# Fitting a helical minibinder to an SRPBCC protein

The surface we are looking at belongs to an SRPBCC family protein from Enterobacterales. It is made of strands, their neighbouring loops and a little helix, and it mixes hydrophobic patches with charged side chains and exposed backbone. A 77-residue minibinder covers it with its second, third and fourth helices.

The target: MESTVASLVIQRDIEEVWAIIEKFHALSTWHPAVVSSEFEEGYTEDVVGAVRRVILGSGACGTEKLIRKDSEAYVLTYSFETAPLPVENYLSTIQLLPTRNPGNTHVVWSASFDCKPDLCSEMRRVLENDVYLAGIKALQTATV

The starting binder: MDEIDKELEKIGKKPGLTDYQKLKEAARYIERATAAADPVEQAMLVGEKRRRFMELLGMDVEELKRQHQEEQARKRQ

A model of the two together, with the target as the first chain:
Amino acid sequence: MESTVASLVIQRDIEEVWAIIEKFHALSTWHPAVVSSEFEEGYTEDVVGAVRRVILGSGACGTEKLIRKDSEAYVLTYSFETAPLPVENYLSTIQLLPTRNPGNTHVVWSASFDCKPDLCSEMRRVLENDVYLAGIKALQTATV
Amino acid sequence: MDEIDKELEKIGKKPGLTDYQKLKEAARYIERATAAADPVEQAMLVGEKRRRFMELLGMDVEELKRQHQEEQARKRQ
């Protein structure tokens, strides 16, 4: 069992950040690593159980399932259906937290997963830097 | 050339499709063709075959993003 996390305080109101990320299928509108993201066939709403199909600029592609969406706690949790990375049992959470300054948001993006021992360092590095931190930084200026 | 590569070549030559549309069709085909593999092997195969498909056809990541955005905007109209 591996785990990784990236977090950053961004200069953006928490409700604006949540309005972006809660649209589970629309990842490509804000995340710089994502070439495309859309509902998988048979899905039309961003609710628990929804599946998005994603294609990354790296060549990775797969499908991801929304596991938890809590607008009161500002928590979104998702898993892989067809994994876009060579990991198993992937479960990831984005959580938004208020700060002392109401114009700021503390964004925490974390995951747990299994991987082959020789891949674990690379997978933690890719997820933490290229997916989570890059995405969190992009949320500061993303269009709602 | 294996059977996946042969089918990808056919997809790449289809007339009337944007690069993004070809990429979507290729990605779905590769996923189906590798469904029997274990999940780690499947993820590596899907990524490798799709990367090679993009390279072979000279696909540009930024243009693919633009075409995706245009398709999404048309669906909303």

Nothing here is measured: both the structures and the changes in binding are computed predictions. We compare each mutant with the parent, meaning the best design up to that point.

## The strand edge and the periphery

We begin with K6R, A27M and K65R, and predicted affinity rises sharply. On binder helix 2, Ala27 only grazes the target's Cys61, whereas the longer methionine rests against it. On helix 4, Arg65 lies against target Val35 as the lysine does, but its backbone hydrogen bond goes to target Val34 instead of Pro32. Position 6, on helix 1, has no lasting contact either way.

Better filling near Cys61 is a plausible explanation, but contacts also shift elsewhere, and we cannot separate the substitutions. All three carry forward.

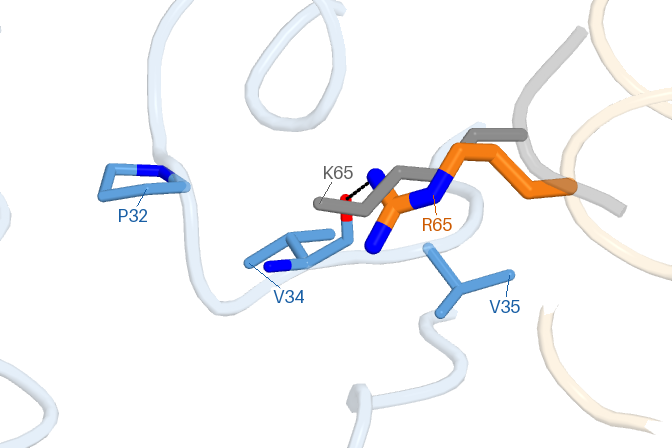
K65R beside target Pro32, Val34 and Val35, with the old side chain gray, the new one orange and target residues blue. Only one of the repeated predictions is pictured each time, with dashes for its possible hydrogen bonds; the description keeps to bonds found in a majority of the models.

Next is E9A, which comes out ahead in the prediction. Neither side chain at this helix 1 position makes steady contact with the target. Elsewhere, binder Val40 picks up target Lys116, but the contacts offer no clear explanation. Ala9 joins the parent.

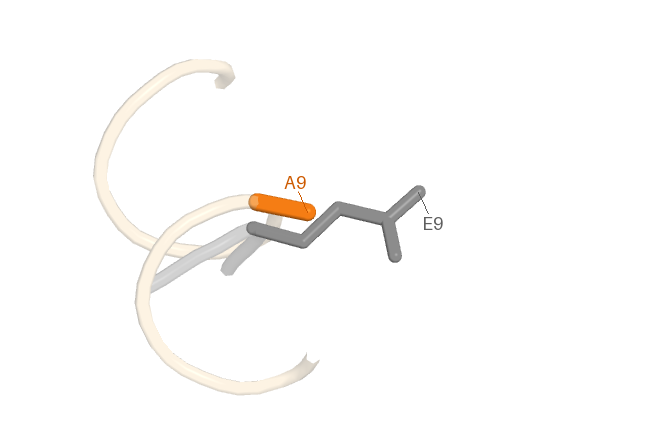
E9A, with no target residue near enough to draw.

## The proline-rich loop and the serine strand

With V40K, V61L and E71H, predicted affinity falls steeply. In the parent, Val40 on helix 3 lies against target Val87, Glu88 and Lys116. On helix 4, Val61 brushes the surface around target Val35 and Gly57, and Glu71 sits near the similarly charged target Glu38. The mutant cannot be placed reliably on the target, so we have no new contacts to read and no single culprit.

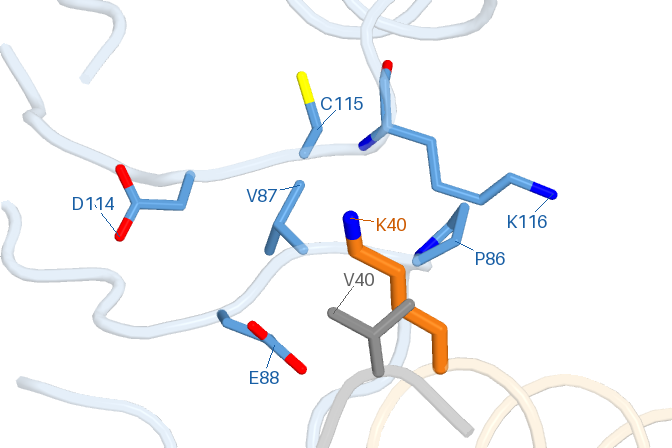
V40K with target residues including Pro86, Glu88 and Lys116.

The combination of P39F, A43I and H68L also comes out far behind in the prediction. On the parent's helix 3, Pro39 meets target Glu88, and Ala43 skims the loop around target Leu85. His68, on helix 4, hydrogen-bonds to target Ser28 and the backbone of Ser37. Leucine cannot make those bonds, and the other two substitutions may crowd the loop. Either could matter, but this mutant has no trustworthy bound structure to tell us.

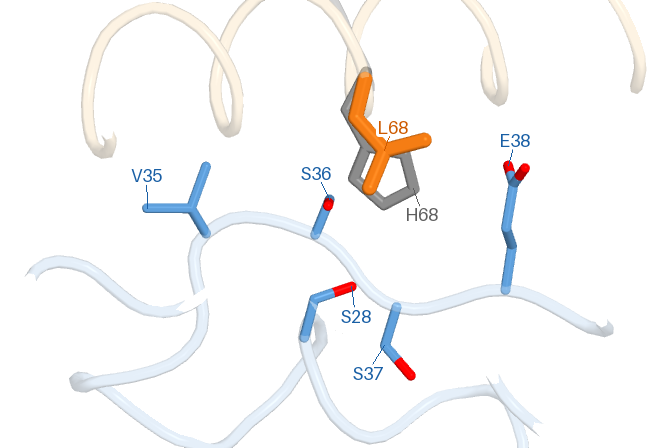
H68L laid onto the parent's pose, near target Ser28, Ser36 and Ser37.

## Around the target's Arg53 and Cys61

Now take M27K, R28K and E31A, all on helix 2: predicted affinity falls a long way. The parent has Met27 against target Cys61, Arg28 in salt bridges with target Glu40 and Glu41, and Glu31 paired with target Arg53. The mutant's position on the target is uncertain. Adding a positive charge near Arg53 while removing its acidic partner may be the trouble.

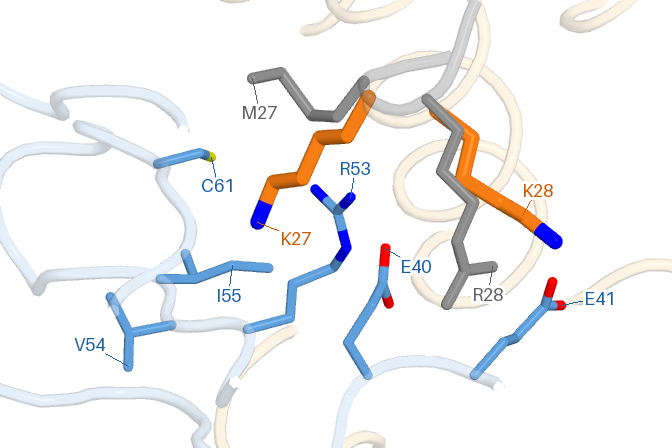
M27K and R28K laid onto the parent's pose, near target Glu40, Glu41, Arg53 and Cys61.

R50L, by itself, comes out ahead in the prediction. On helix 3, Arg50 lies against target Gly59 and Cys61 and hydrogen-bonds to the Gly59 backbone. Leucine gives up the bond but keeps both neighbours, while binder Met27 gains contact with target Arg53 and Ile55. This patch seems to prefer a hydrophobic cover, perhaps because partly burying a charge is costly. We keep Leu50.

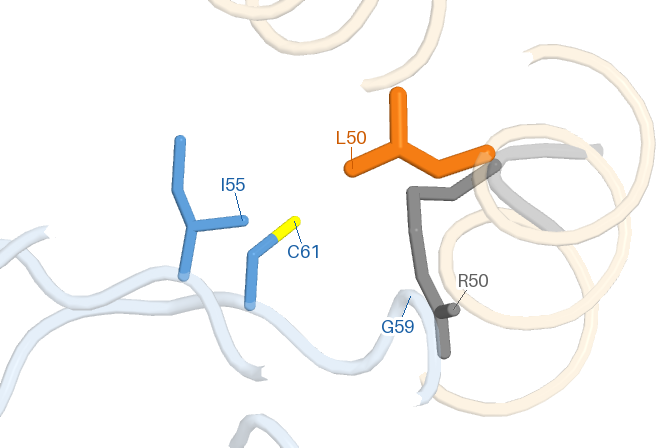
R50L, with the old binder laid onto the new pose, beside target Ile55, Gly59 and Cys61.

G47A leaves predicted affinity about where it is. Gly47, on helix 3, hardly reaches the target stretch from Ser58 to Ala60. The added methyl group meets Ala60, but binder Met54 loses target Gly57, possibly an even trade. The parent stays.

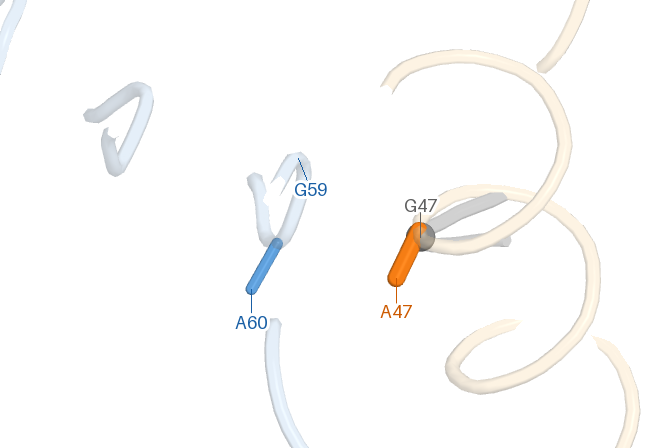
G47A beside target Gly59 and Ala60.

With E31M, the prediction is again level, and we keep the parent. The glutamate's salt bridge to target Arg53 gives way to methionine packing against target Cys61 and Thr82. That bridge therefore looks replaceable.

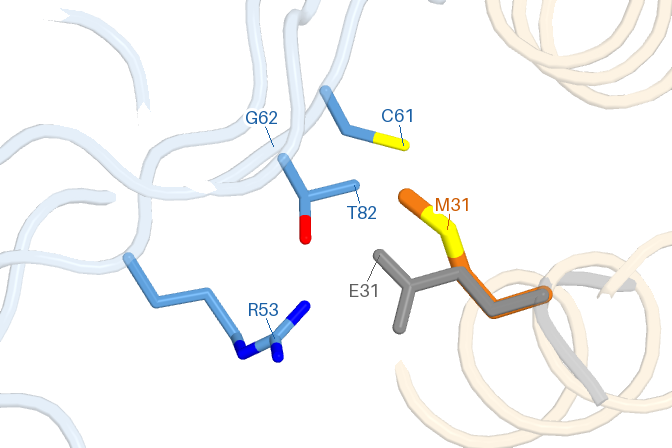
E31M among target Arg53, Cys61, Gly62 and Thr82.

## From the target's Leu85 to its charged patch

Predicted affinity falls sharply with A43F. In this parent, the small alanine on helix 3 fits against target Leu85. Phenylalanine touches more, spanning target Pro84 to Pro86, but its neighbours let go: binder Val40 loses target Glu88, Met44 loses Pro86, and Met54 loses Gly57. The ring probably props the helix away from the surface, so extra contact at one position can cost the whole interface.

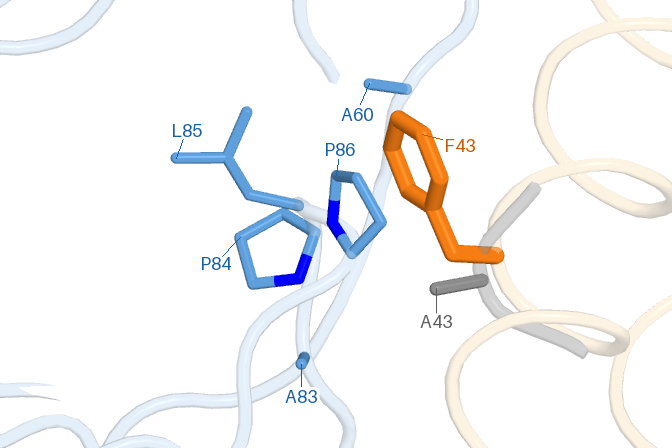
A43F beside target Ala60 and the loop from Ala83 to Pro86.

The mutant with R28M, E31L and Q72G comes out about even in the prediction. Met28 stays against target Arg53 but lacks the arginine's salt bridge to target Glu40. Leu31 cannot pair with Arg53 and only brushes it and target Thr82. On helix 4, Gly72 gives up a hydrogen bond to target Glu38. These polar links seem dispensable together, though relieving the repulsion between binder Arg28 and target Arg53 may offset their loss. The parent is unchanged.

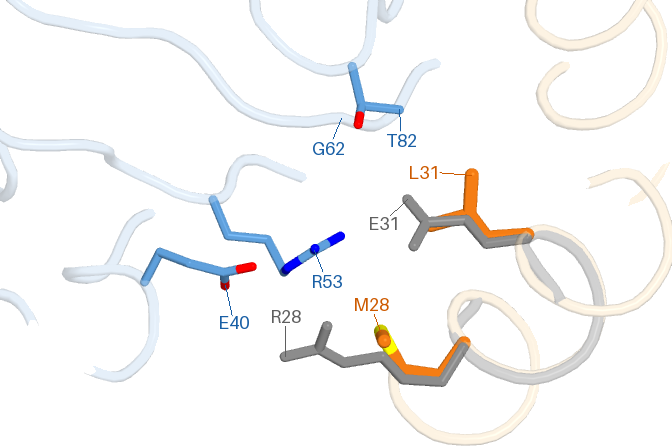
R28M and E31L with target Glu40, Arg53, Gly62 and Thr82.

Combine L23Q, E31K and M54Q, and the design lands far behind in the prediction. The parent's Leu23, on helix 2, covers target Ile55, and its Met54, on helix 3, covers target Gly57. Both become polar, while Lys31 puts a positive charge where glutamate pairs with target Arg53. Weaker hydrophobic packing and repulsion are reasonable guesses, but no dependable complex emerges to check them against.

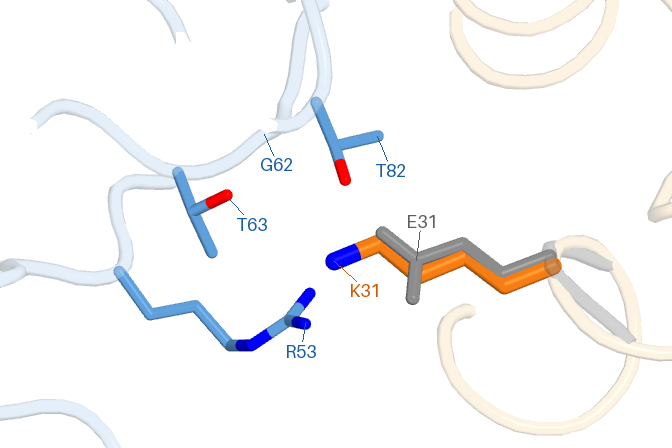
E31K laid onto the parent's pose, near target Arg53 and Thr82.

## The target's Ile55 patch and flanking loops

L50V makes no real difference to predicted affinity. The shorter valine keeps the contact with target Gly59 and loses the one with Cys61, so reaching Cys61 from here appears optional. Leu50 remains in the parent.

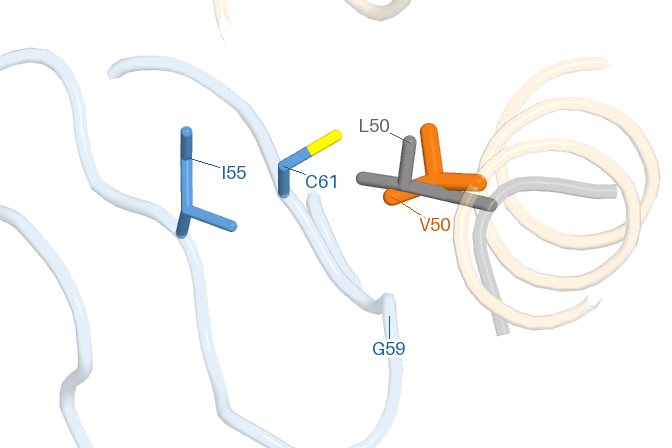
L50V beside target Ile55, Gly59 and Cys61.

For V40I, L50A and V61L, predicted affinity falls. Ile40 keeps target Pro86 and Glu88 and adds Lys116, and Leu61 settles onto target Gly57, which valine only grazes. Ala50 retains just target Gly59. Among other shifts, binder Leu23 loses target Ile55, Met27 loses Arg53, and Arg51 loses Ser58. Alanine may be too small to support the surrounding packing, although it is not tested alone.

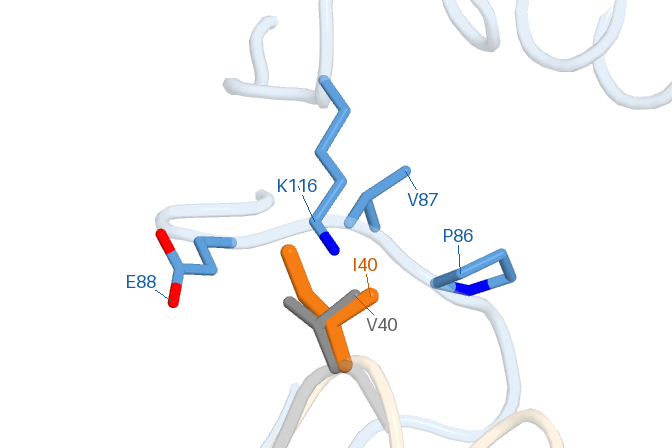
V40I with target Pro86, Val87, Glu88 and Lys116.

L23F comes out far behind in the prediction. Like leucine, the ring touches target Ile55, and it adds Val35. Binder Leu50 loses target Cys61, but L50V sheds that contact harmlessly, so the contacts do not explain the drop. The bulkier, flatter side chain may simply fit poorly.

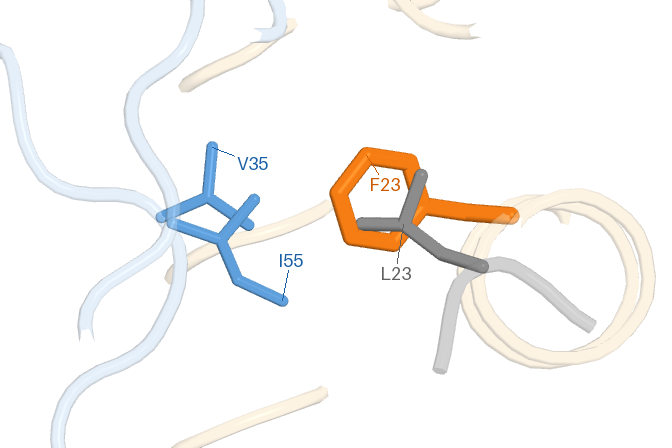
L23F beside target Val35 and Ile55.

Predicted affinity holds steady with V40M. Methionine keeps the valine's contacts with target Pro86 and Glu88 and extends to Val87 and Cys115. There seems to be room here but little reward for filling it, and Val40 stays.

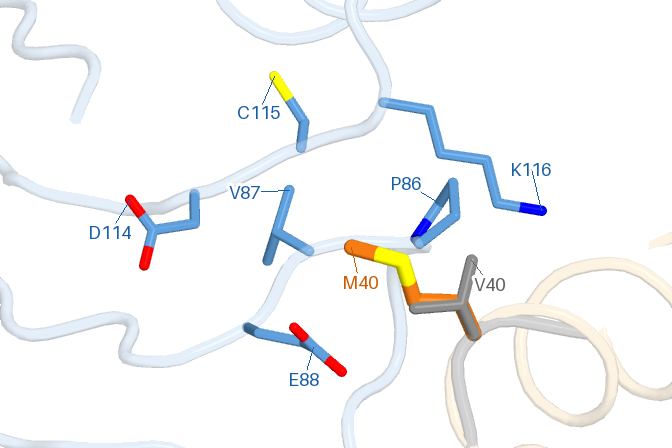
V40M with target residues including Pro86, Val87, Glu88 and Cys115.

G47H roughly ties with the parent in the prediction. Where glycine scarcely makes contact, histidine lies against target Gly59 and Ala60 and hydrogen-bonds to the Ser58 backbone. Binder Arg51 loses its own contact with Ser58, which may cancel the gain. We keep Gly47.

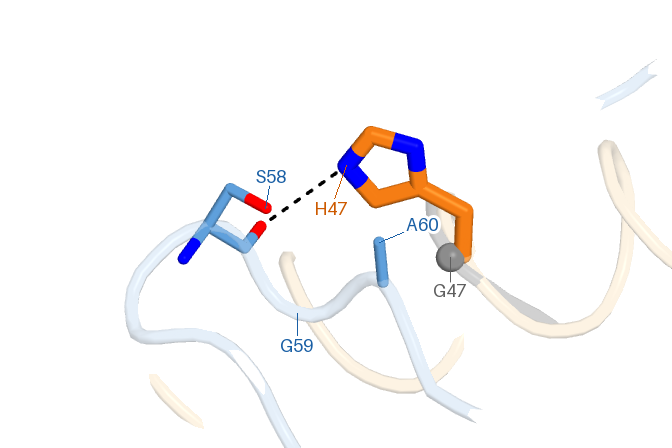
G47H beside target Ser58, Gly59 and Ala60.

## The whole interface

The best design carries K6R, E9A, A27M, R50L and K65R, and it comes out far ahead of the start in the prediction.

Its sequence: MDEIDRELAKIGKKPGLTDYQKLKEAMRYIERATAAADPVEQAMLVGEKLRRFMELLGMDVEELRRQHQEEQARKRQ

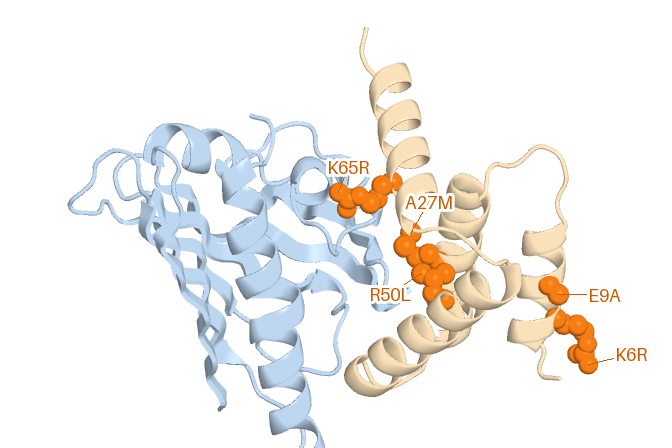
The final complex, with the target pale blue, the binder pale orange and side chains that differ from the start as orange spheres.

So what does this target want? The predictions favor a hydrophobic cover over its Ile55, Gly59 and Cys61, supplied by binder Leu23, Met27 and either leucine or valine at position 50. Along helix 4, the favored design has Arg65 and His68 hydrogen-bonding to target backbone and serines, although these two, like Met27, are never tested alone. Against the target's proline-rich loop, the predictions favor a small residue at binder position 43 and accept valine or methionine at 40.

Binder positions 31 and 47 are more forgiving: glutamate or methionine serves at the first, and glycine, alanine or histidine at the second. What the predictions most clearly disfavor is phenylalanine at 23 or 43. Less certainly, since the evidence comes from combined substitutions, they argue against alanine at 50, losing His68, and new positive charge near the target's Arg53.